Designing a minibinder against a DUF1795 domain-containing protein

An arginine lies between a leucine and an isoleucine on one face of a strand in our target, a DUF1795 domain-containing protein from Yersiniaceae. Its side chain offers a binder both a positive tip and a nonpolar stem. All structures and effects on binding described here come from computation, not from experiment.

Target sequence: MALPIYLWLKNVLSGMDRERINIKRKRVMRGGVINFYERRSLFKREIIMLCTLLFAGVVSAAGPDCSDINRWPTQITANHLPDFGIKSESIIFEKTKTDLLVSGEITKKEAEGLIKREVERSRQLGLSNDPHLFDDIFLSQPIYKQIYRIQFTNNNNQLFRFITTTLASDEECSVSTEAIARIDDELLWPL

Starting minibinder, 63 residues: MKIINKYKEGKNVIFLLEEEDADDKIIYEVIKIYIEEFGKVDYLGKFKKLEDAEKFVKEYLKQ

Here is the predicted structure of the unmutated complex.
């Protein structure tokens, strides 16, 4: 069983997070120089300023959106399909659908509880007894509890649905995998 | 998948979802997620009509 924190460390060391590619927000004000393109953008500037004012009171969205099927929530769920009696080779992965349902920052108290859990797990695995080993992961950055709905399709057009709970940071989708639950597909008609 | 509505029930959330079934038919699912309990999910119902799913949720929330 791969350790969630080990996977997080591996991802950090690789330095690969495409959502960290610089999103340029470029506002260039050039006094005395107006070209043909900037004249057309005057209408866009007025619309942008109006939209900015409308969003002035909006609370920032919590956490990353890790719903791309190549991101951790889908990948880790797919890796566990055999545990649910589903043949991984029968899955047409390109048909997979993943949706973010819940994302919220955990409290400091929750983070401290997670640190204690991970320290105890590390001790039980013979890896480390350091009680501060996970402090940087859980206390130096926001951590988000995220819940995804994931649907796989096999080559017989059967659907398999899951609720997957993860912990993520702004940098990583894979801080932890907390639960993978299969949704029953039985039809329950209203009375 | 489309989230039609979500409803708060105490510390839990109920989702009303629009899905395309295996036969390309539109269905509506109602699921309850226990936010404070990792991995606990209740599948409350599956409906052919949106209005039936909405009526179900209304009656469920009156309890």
């Amino acid at each position: 069983m791969a350790l969630p924190i080990y996977l997080w460390l591996k991802n950090v060391l690789s330095g690969m997070d495409r959502e960290r590619i610089n999103i340029k927000r470029k506002r260039v004000m050039r006094g005395g120089v107006i070209n043909f393109y900037e004249r057309r953008s005057l209408f866009k500037r007025e619309i942008i300023m109006l939209c900015t004012l409308l969003f002035a009171g909006v609370v920032s969205a919590a956490g990353p959106d890790c719903s791309d099927i190549n991101r951790w929530p889908t990948q880790i769920t797919a890796n566990h399909l055999p545990d649910f009696g589903i043949k991984s080779e029968s899955i047409i992965f390109e048909k997979t659908k993943t949706d973010l349902l819940v994302s919220g920052e955990i409290t400091k108290k929750e983070a401290e509880g997670l640190i204690k859990r991970e320290v105890e797990r590390s001790r039980q695995l013979g890896l480390s007894n350091d009680p501060h080993l996970f402090d940087d992961i859980f206390l130096s950055q926001p951590i988000y509890k995220q819940i995804y709905r994931i649907q796989f399709t096999n080559n017989n057009n059967q659907l398999f649905r899951f609720i997957t709970t993860t912990l993520a940071s702004d940098e990583e989708c894979s801080v932890s995998t907390e639960a993978i639950a299969r949704i029953d597909d039985e039809l329950l008609w209203p009375l | 998948m489309k989230i039609i509505n979500k409803y708060k029930e105490g510390k839990n959330v109920i989702f009303l979802l629009e899905e395309e079934d295996a036969d390309d038919k539109i269905i509506y699912e109602v699921i309850k997620i226990y936010i404070e309990e990792f991995g606990k999910v209740d599948y409350l119902g599956k409906f052919k009509k949106l209005e039936d799913a909405e009526k179900f949720v209304k009656e469920y929330l009156k309890q």

The starting design, our first lead, has no reliable placement on the target.

The E19R+K48Q mutant is set against the current lead, and its predicted binding is inferior. The binder's second strand swaps an acid for a base, and a loop loses a positive charge. Neither design docks convincingly, so contacts cannot explain the decline.

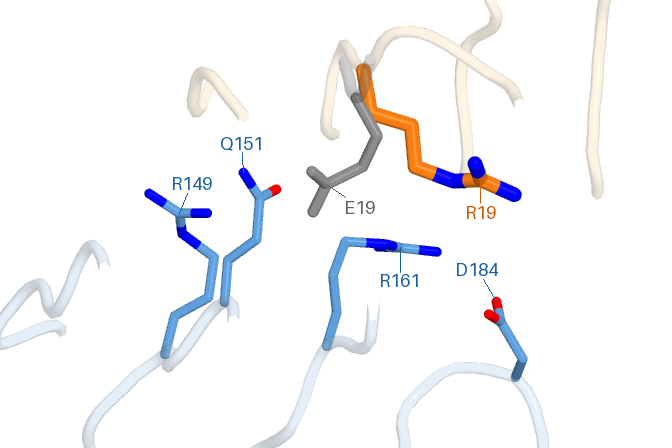
E19R with target R149, Q151, R161 and D184, showing the old side chain in gray, the new in orange and target residues in blue. In every panel, a dashed line is a polar contact in that particular model; the discussion ignores those that don't recur across predictions.

A change is made to the binder, F15W+E20K, and the computed outcome is a decline in binding. Both mutations lie in the second strand, one enlarging an aromatic ring and the other reversing a charge. The placement remains uncertain, as does the cause.

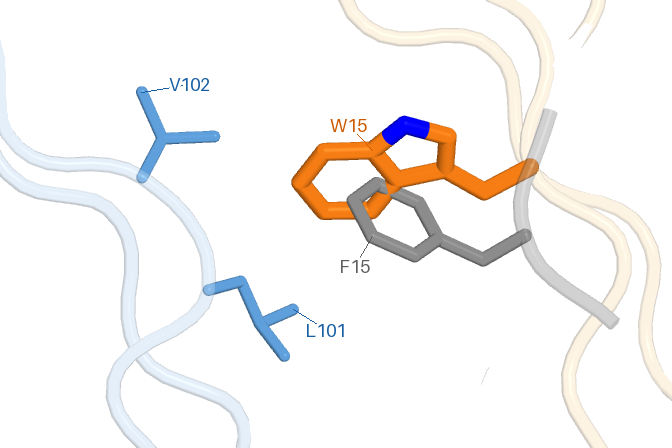
F15W with target L101 and V102.

Here E29R+I35F+K48Y lowers predicted binding. It reverses a charge in the third strand and puts aromatic rings at two loop positions. There is still no dependable interface to interpret, and the starting design stays.

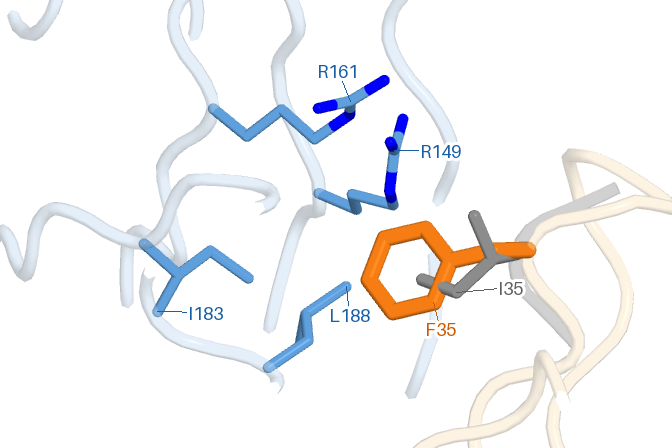
I35F with target R149, R161, I183 and L188, the old binder overlaid on the new pose.

Taken as a set, K6F+L17F+I33V appears to disfavor binding in the model. The first two strands gain phenylalanines, and a third-strand side chain shrinks. The added aromatic surface produces no settled complex, and no single mutation can be blamed.

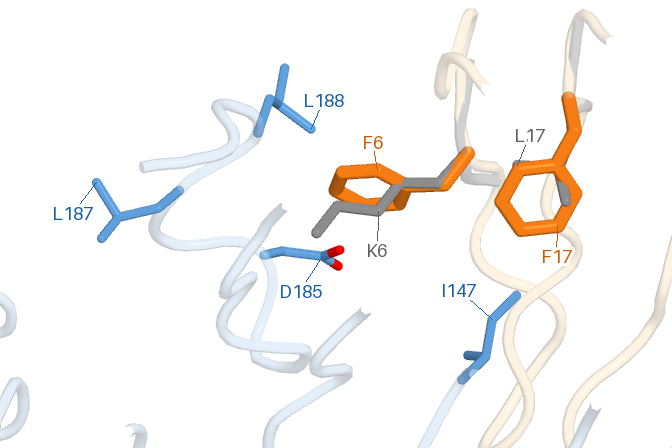
K6F+L17F with target I147, D185, L187 and L188, the old binder overlaid on the new pose.

If I27F is tested, it is expected to come out ahead of the current lead. The binder now has a credible placement, with its new third-strand ring just grazing target R161. Aromatic rings can lie favorably against arginine, although so light a contact hardly explains the whole gain. I27F is carried forward.

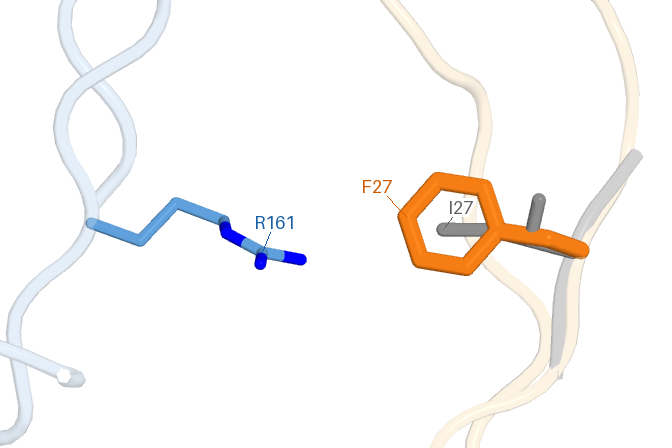
I27F with target R161, the old binder overlaid on the new pose.

Set against the current lead, F38H+Y43A+F56L shows superior predicted binding. In a binder loop, F38 rests against target K145, T165 and E178; histidine keeps that packing and adds hydrogen bonds to K145 and E178. A polar ring plausibly suits these charged neighbors better.

On the fourth strand, Y43A gives up most of its contact with target I183 and L187, while helix position 56 has no lasting target contact before or after. The binder shifts, bringing its I33 against target I163 and its K46 into a salt bridge with target D185. Credit cannot be apportioned, and all three mutations are kept.

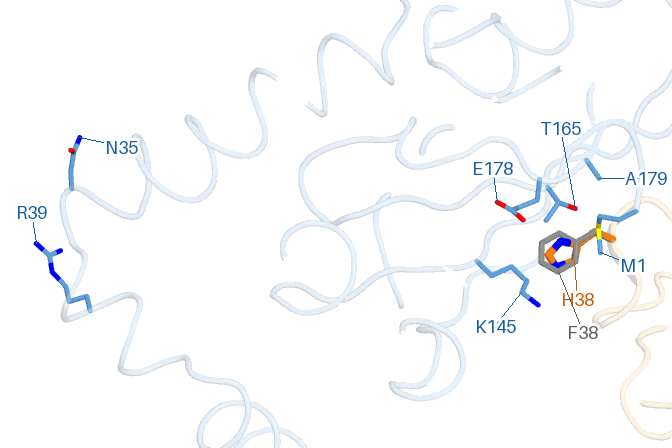
F38H with target residues including K145, T165, E178 and A179.

The binder next receives M1K+E19W+A43I, and the outcome is a large decline in predicted binding. In the lead, binder M1 lies against target D99 and R149, binder E19 forms a salt bridge with R149, and binder A43 brushes target I183 and L187. The mutant can no longer be placed reliably. Removing an acid and adding a base near R149 is a likely cause, though the mutations are not separated.

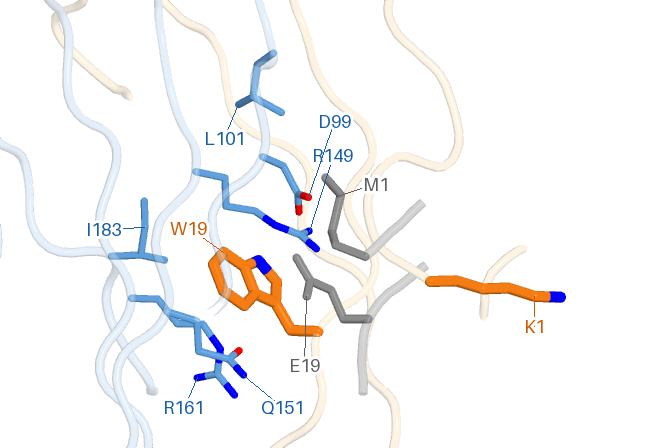
M1K+E19W with target residues including D99, R149, Q151 and R161.

Here A22H lowers modelled binding. The loop alanine nestles against target L159 and N157, hydrogen bonding to the latter through its backbone, whereas histidine only skims both. The binder moves, and its K46 trades the salt bridge with target D185 for packing against L187. A small side chain probably lets this loop approach more closely, and the lead retains it.

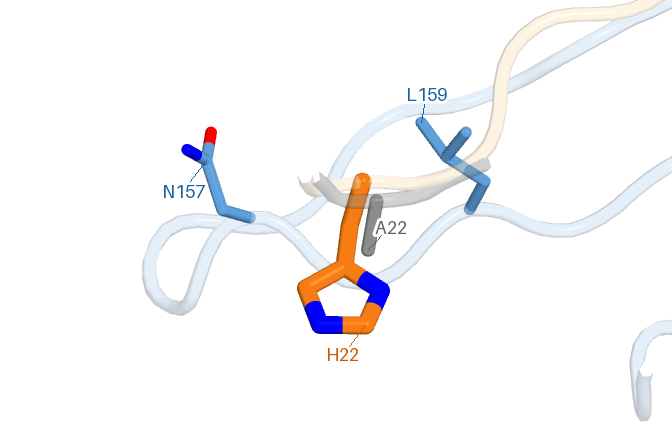
A22H with target N157 and L159, the old binder overlaid on the new pose.

Taken as a pair, I35W+V41P appears to favor binding in the model. Loop position 35 keeps its backbone hydrogen bond to target K145, and the tryptophan now spreads over V102, G104, K145 and I147. Glycine has no side chain, so it may leave room for the broad ring. In the fourth strand, proline preserves valine's contact with target I163 and also reaches A181.

As the binder resettles, its E19 gains a salt bridge to target R161, and its E20 exchanges a salt bridge with target K97 for a backbone hydrogen bond to R161. Binder A22 and I33 stop packing against target N157 and I163, respectively. Either mutation may drive the gain, and both join the lead.

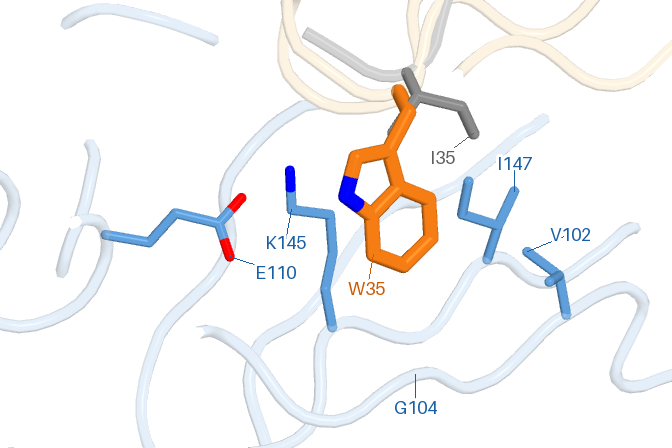
I35W with target V102, G104, E110, K145 and I147.

If V13L is tested, the prediction puts it ahead of the current lead. Valine at this second-strand position makes no consistent contact, but the longer leucine reaches target V102, apparently extending the hydrophobic patch that binder W35 covers. The pose adjusts, and binder E20 loses its backbone bond to target R161. V13L is retained.

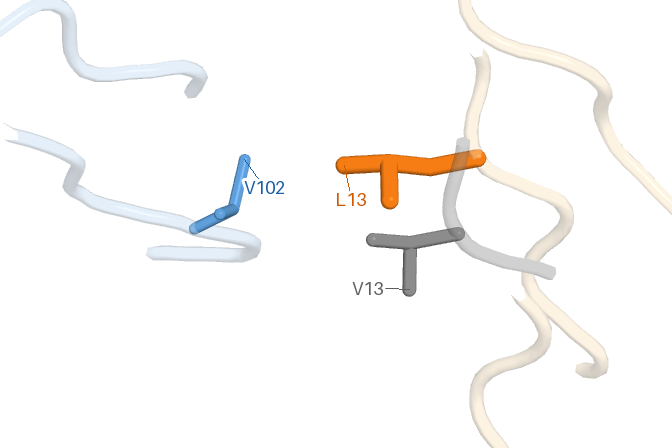
V13L with target V102.

The K40A mutant is compared with the current lead, and its computed binding is inferior. The fourth-strand lysine has no stable partner on the target, and alanine only brushes target F36 in a shifted pose. These contacts do not explain the loss.

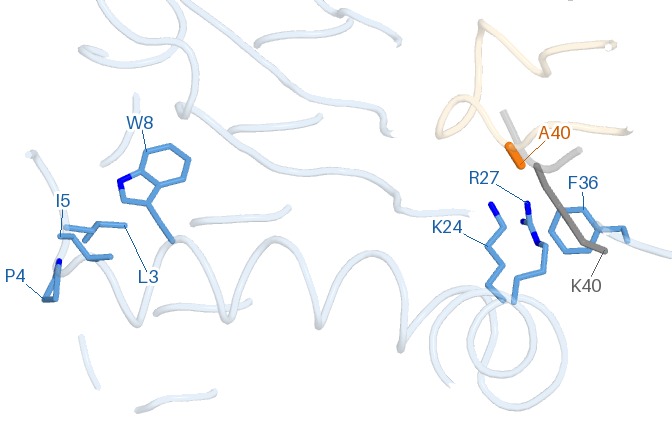
K40A with target residues including W8, K24, R27 and F36.

Another change is made, E37L+H38M+A43V, and predicted binding is about the same. Binder loop position 37 still lacks a regular partner, and position 43 still grazes target I183, though the pose shifts. Methionine keeps histidine's backbone bond to target T165 and its packing against E178, but loses the hydrogen bond to E178. That bond may be dispensable, unless the other mutations compensate. The lead is unchanged.

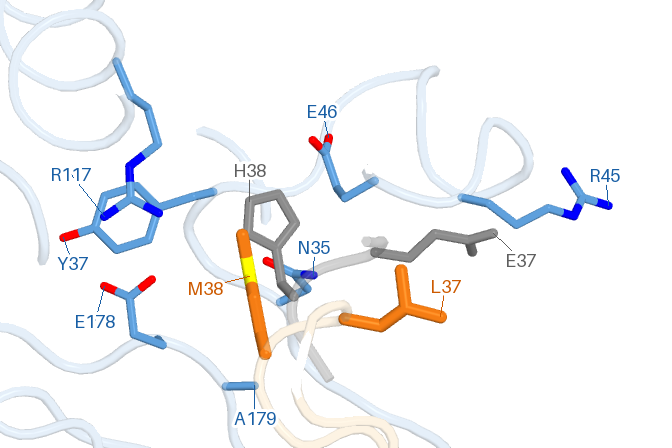
E37L+H38M with target residues including N35, R117, E178 and A179.

Here K8P keeps predicted binding steady. Neither residue at this first-strand position holds on to the target. Proline often disrupts strands, yet it seems tolerated here, even though the binder moves and its F47 leaves target P190. The mutation is not adopted.

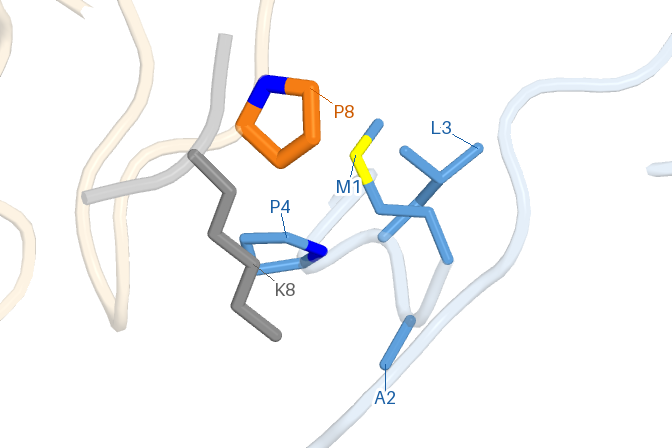
K8P with target M1, A2, L3 and P4.

Taken together, K8P+E36S appears to disfavor binding in the model. Position 8 again has no lasting contact, and since K8P alone is about neutral, suspicion falls on E36S. The loop glutamate lightly touches target K145 and serine does not, so a weak charge attraction may be lost. Binder I33 also moves from target I147 to I163, and binder K46 gains a hydrogen bond to the backbone of target D185. Neither mutation is kept.

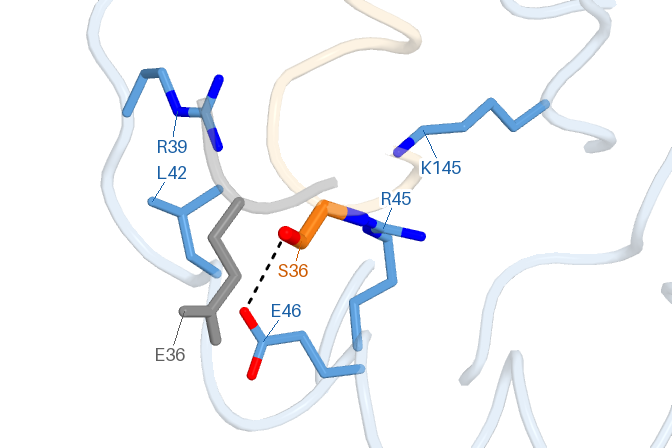
E36S with target R39, L42, R45, E46 and K145.

If L13E+W35I+H38P is tested, it is expected to fall behind the current lead. Glutamate at binder position 13 scarcely reaches the nonpolar target V102. Isoleucine at 35 keeps V102 and the backbone bond to target K145, but loses the packing against G104, K145 and I147. Proline at 38 rests against target T165 and E178 without hydrogen bonding to either, consistent with its lack of a backbone NH or polar side chain.

In the altered pose, binder P41 leaves target A181, binder A22 and I33 regain packing against target N157 and I163, and binder K40 pairs with target D184. The losses seem to outweigh these gains, though each mutation's share is unknown.

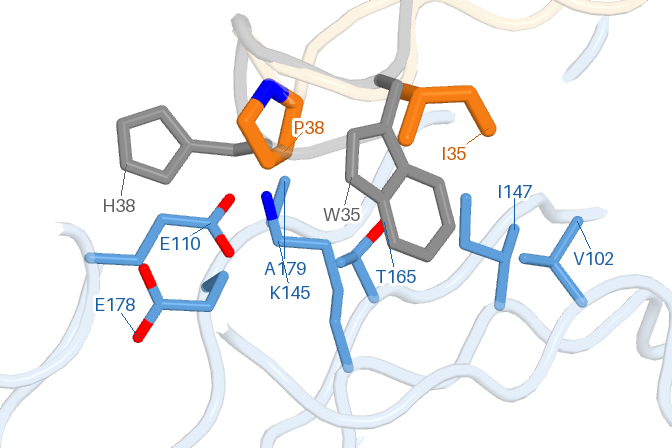
W35I+H38P with target residues including V102, K145, I147, T165 and E178.

The best design overall is therefore V13L+I27F+I35W+F38H+V41P+Y43A+F56L, with a confidently modelled interface and far better predicted binding than the start.

Final sequence: MKIINKYKEGKNLIFLLEEEDADDKIFYEVIKIYWEEHGKPDALGKFKKLEDAEKLVKEYLKQ

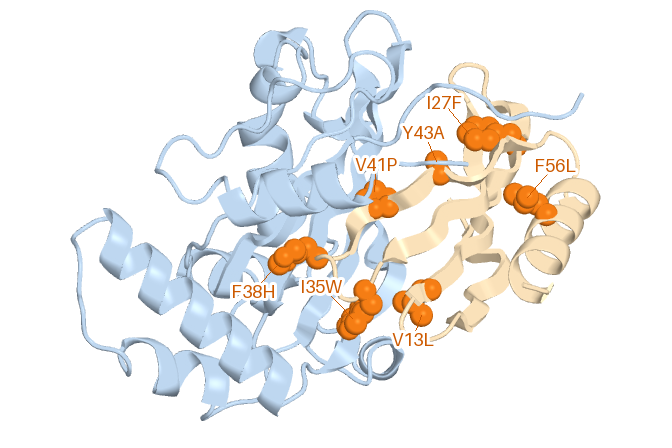
The final complex, with the target in pale blue, the binder in pale orange and side chains that differ from the start as orange spheres.

What does this target want? The predictions favor nonpolar cover for its strands: binder I3, L13 and F15 over target L101 and V102, binder I33 against I147, and binder P41 against I163 and A181. Leucine's reach helps at position 13, and a broad ring seems to suit position 35, although tryptophan is never tested alone.

The target's arginines are met by acids and an aromatic ring. Binder E19 pairs with R149 and R161, binder E29 pairs with R161, and binder F27 lies against R161 and target W189. Binder positions 22, 35 and 38 add backbone hydrogen bonds to target N157, K145 and T165, with a small residue favored at 22 and histidine or perhaps methionine at 38.

The predictions argue against histidine at binder position 22, alanine at 40 and probably serine at 36. More tentatively, because these mutations come in groups, they discourage removing the acid at 19, adding a base at 1, placing an acid at 13 or putting proline at 38.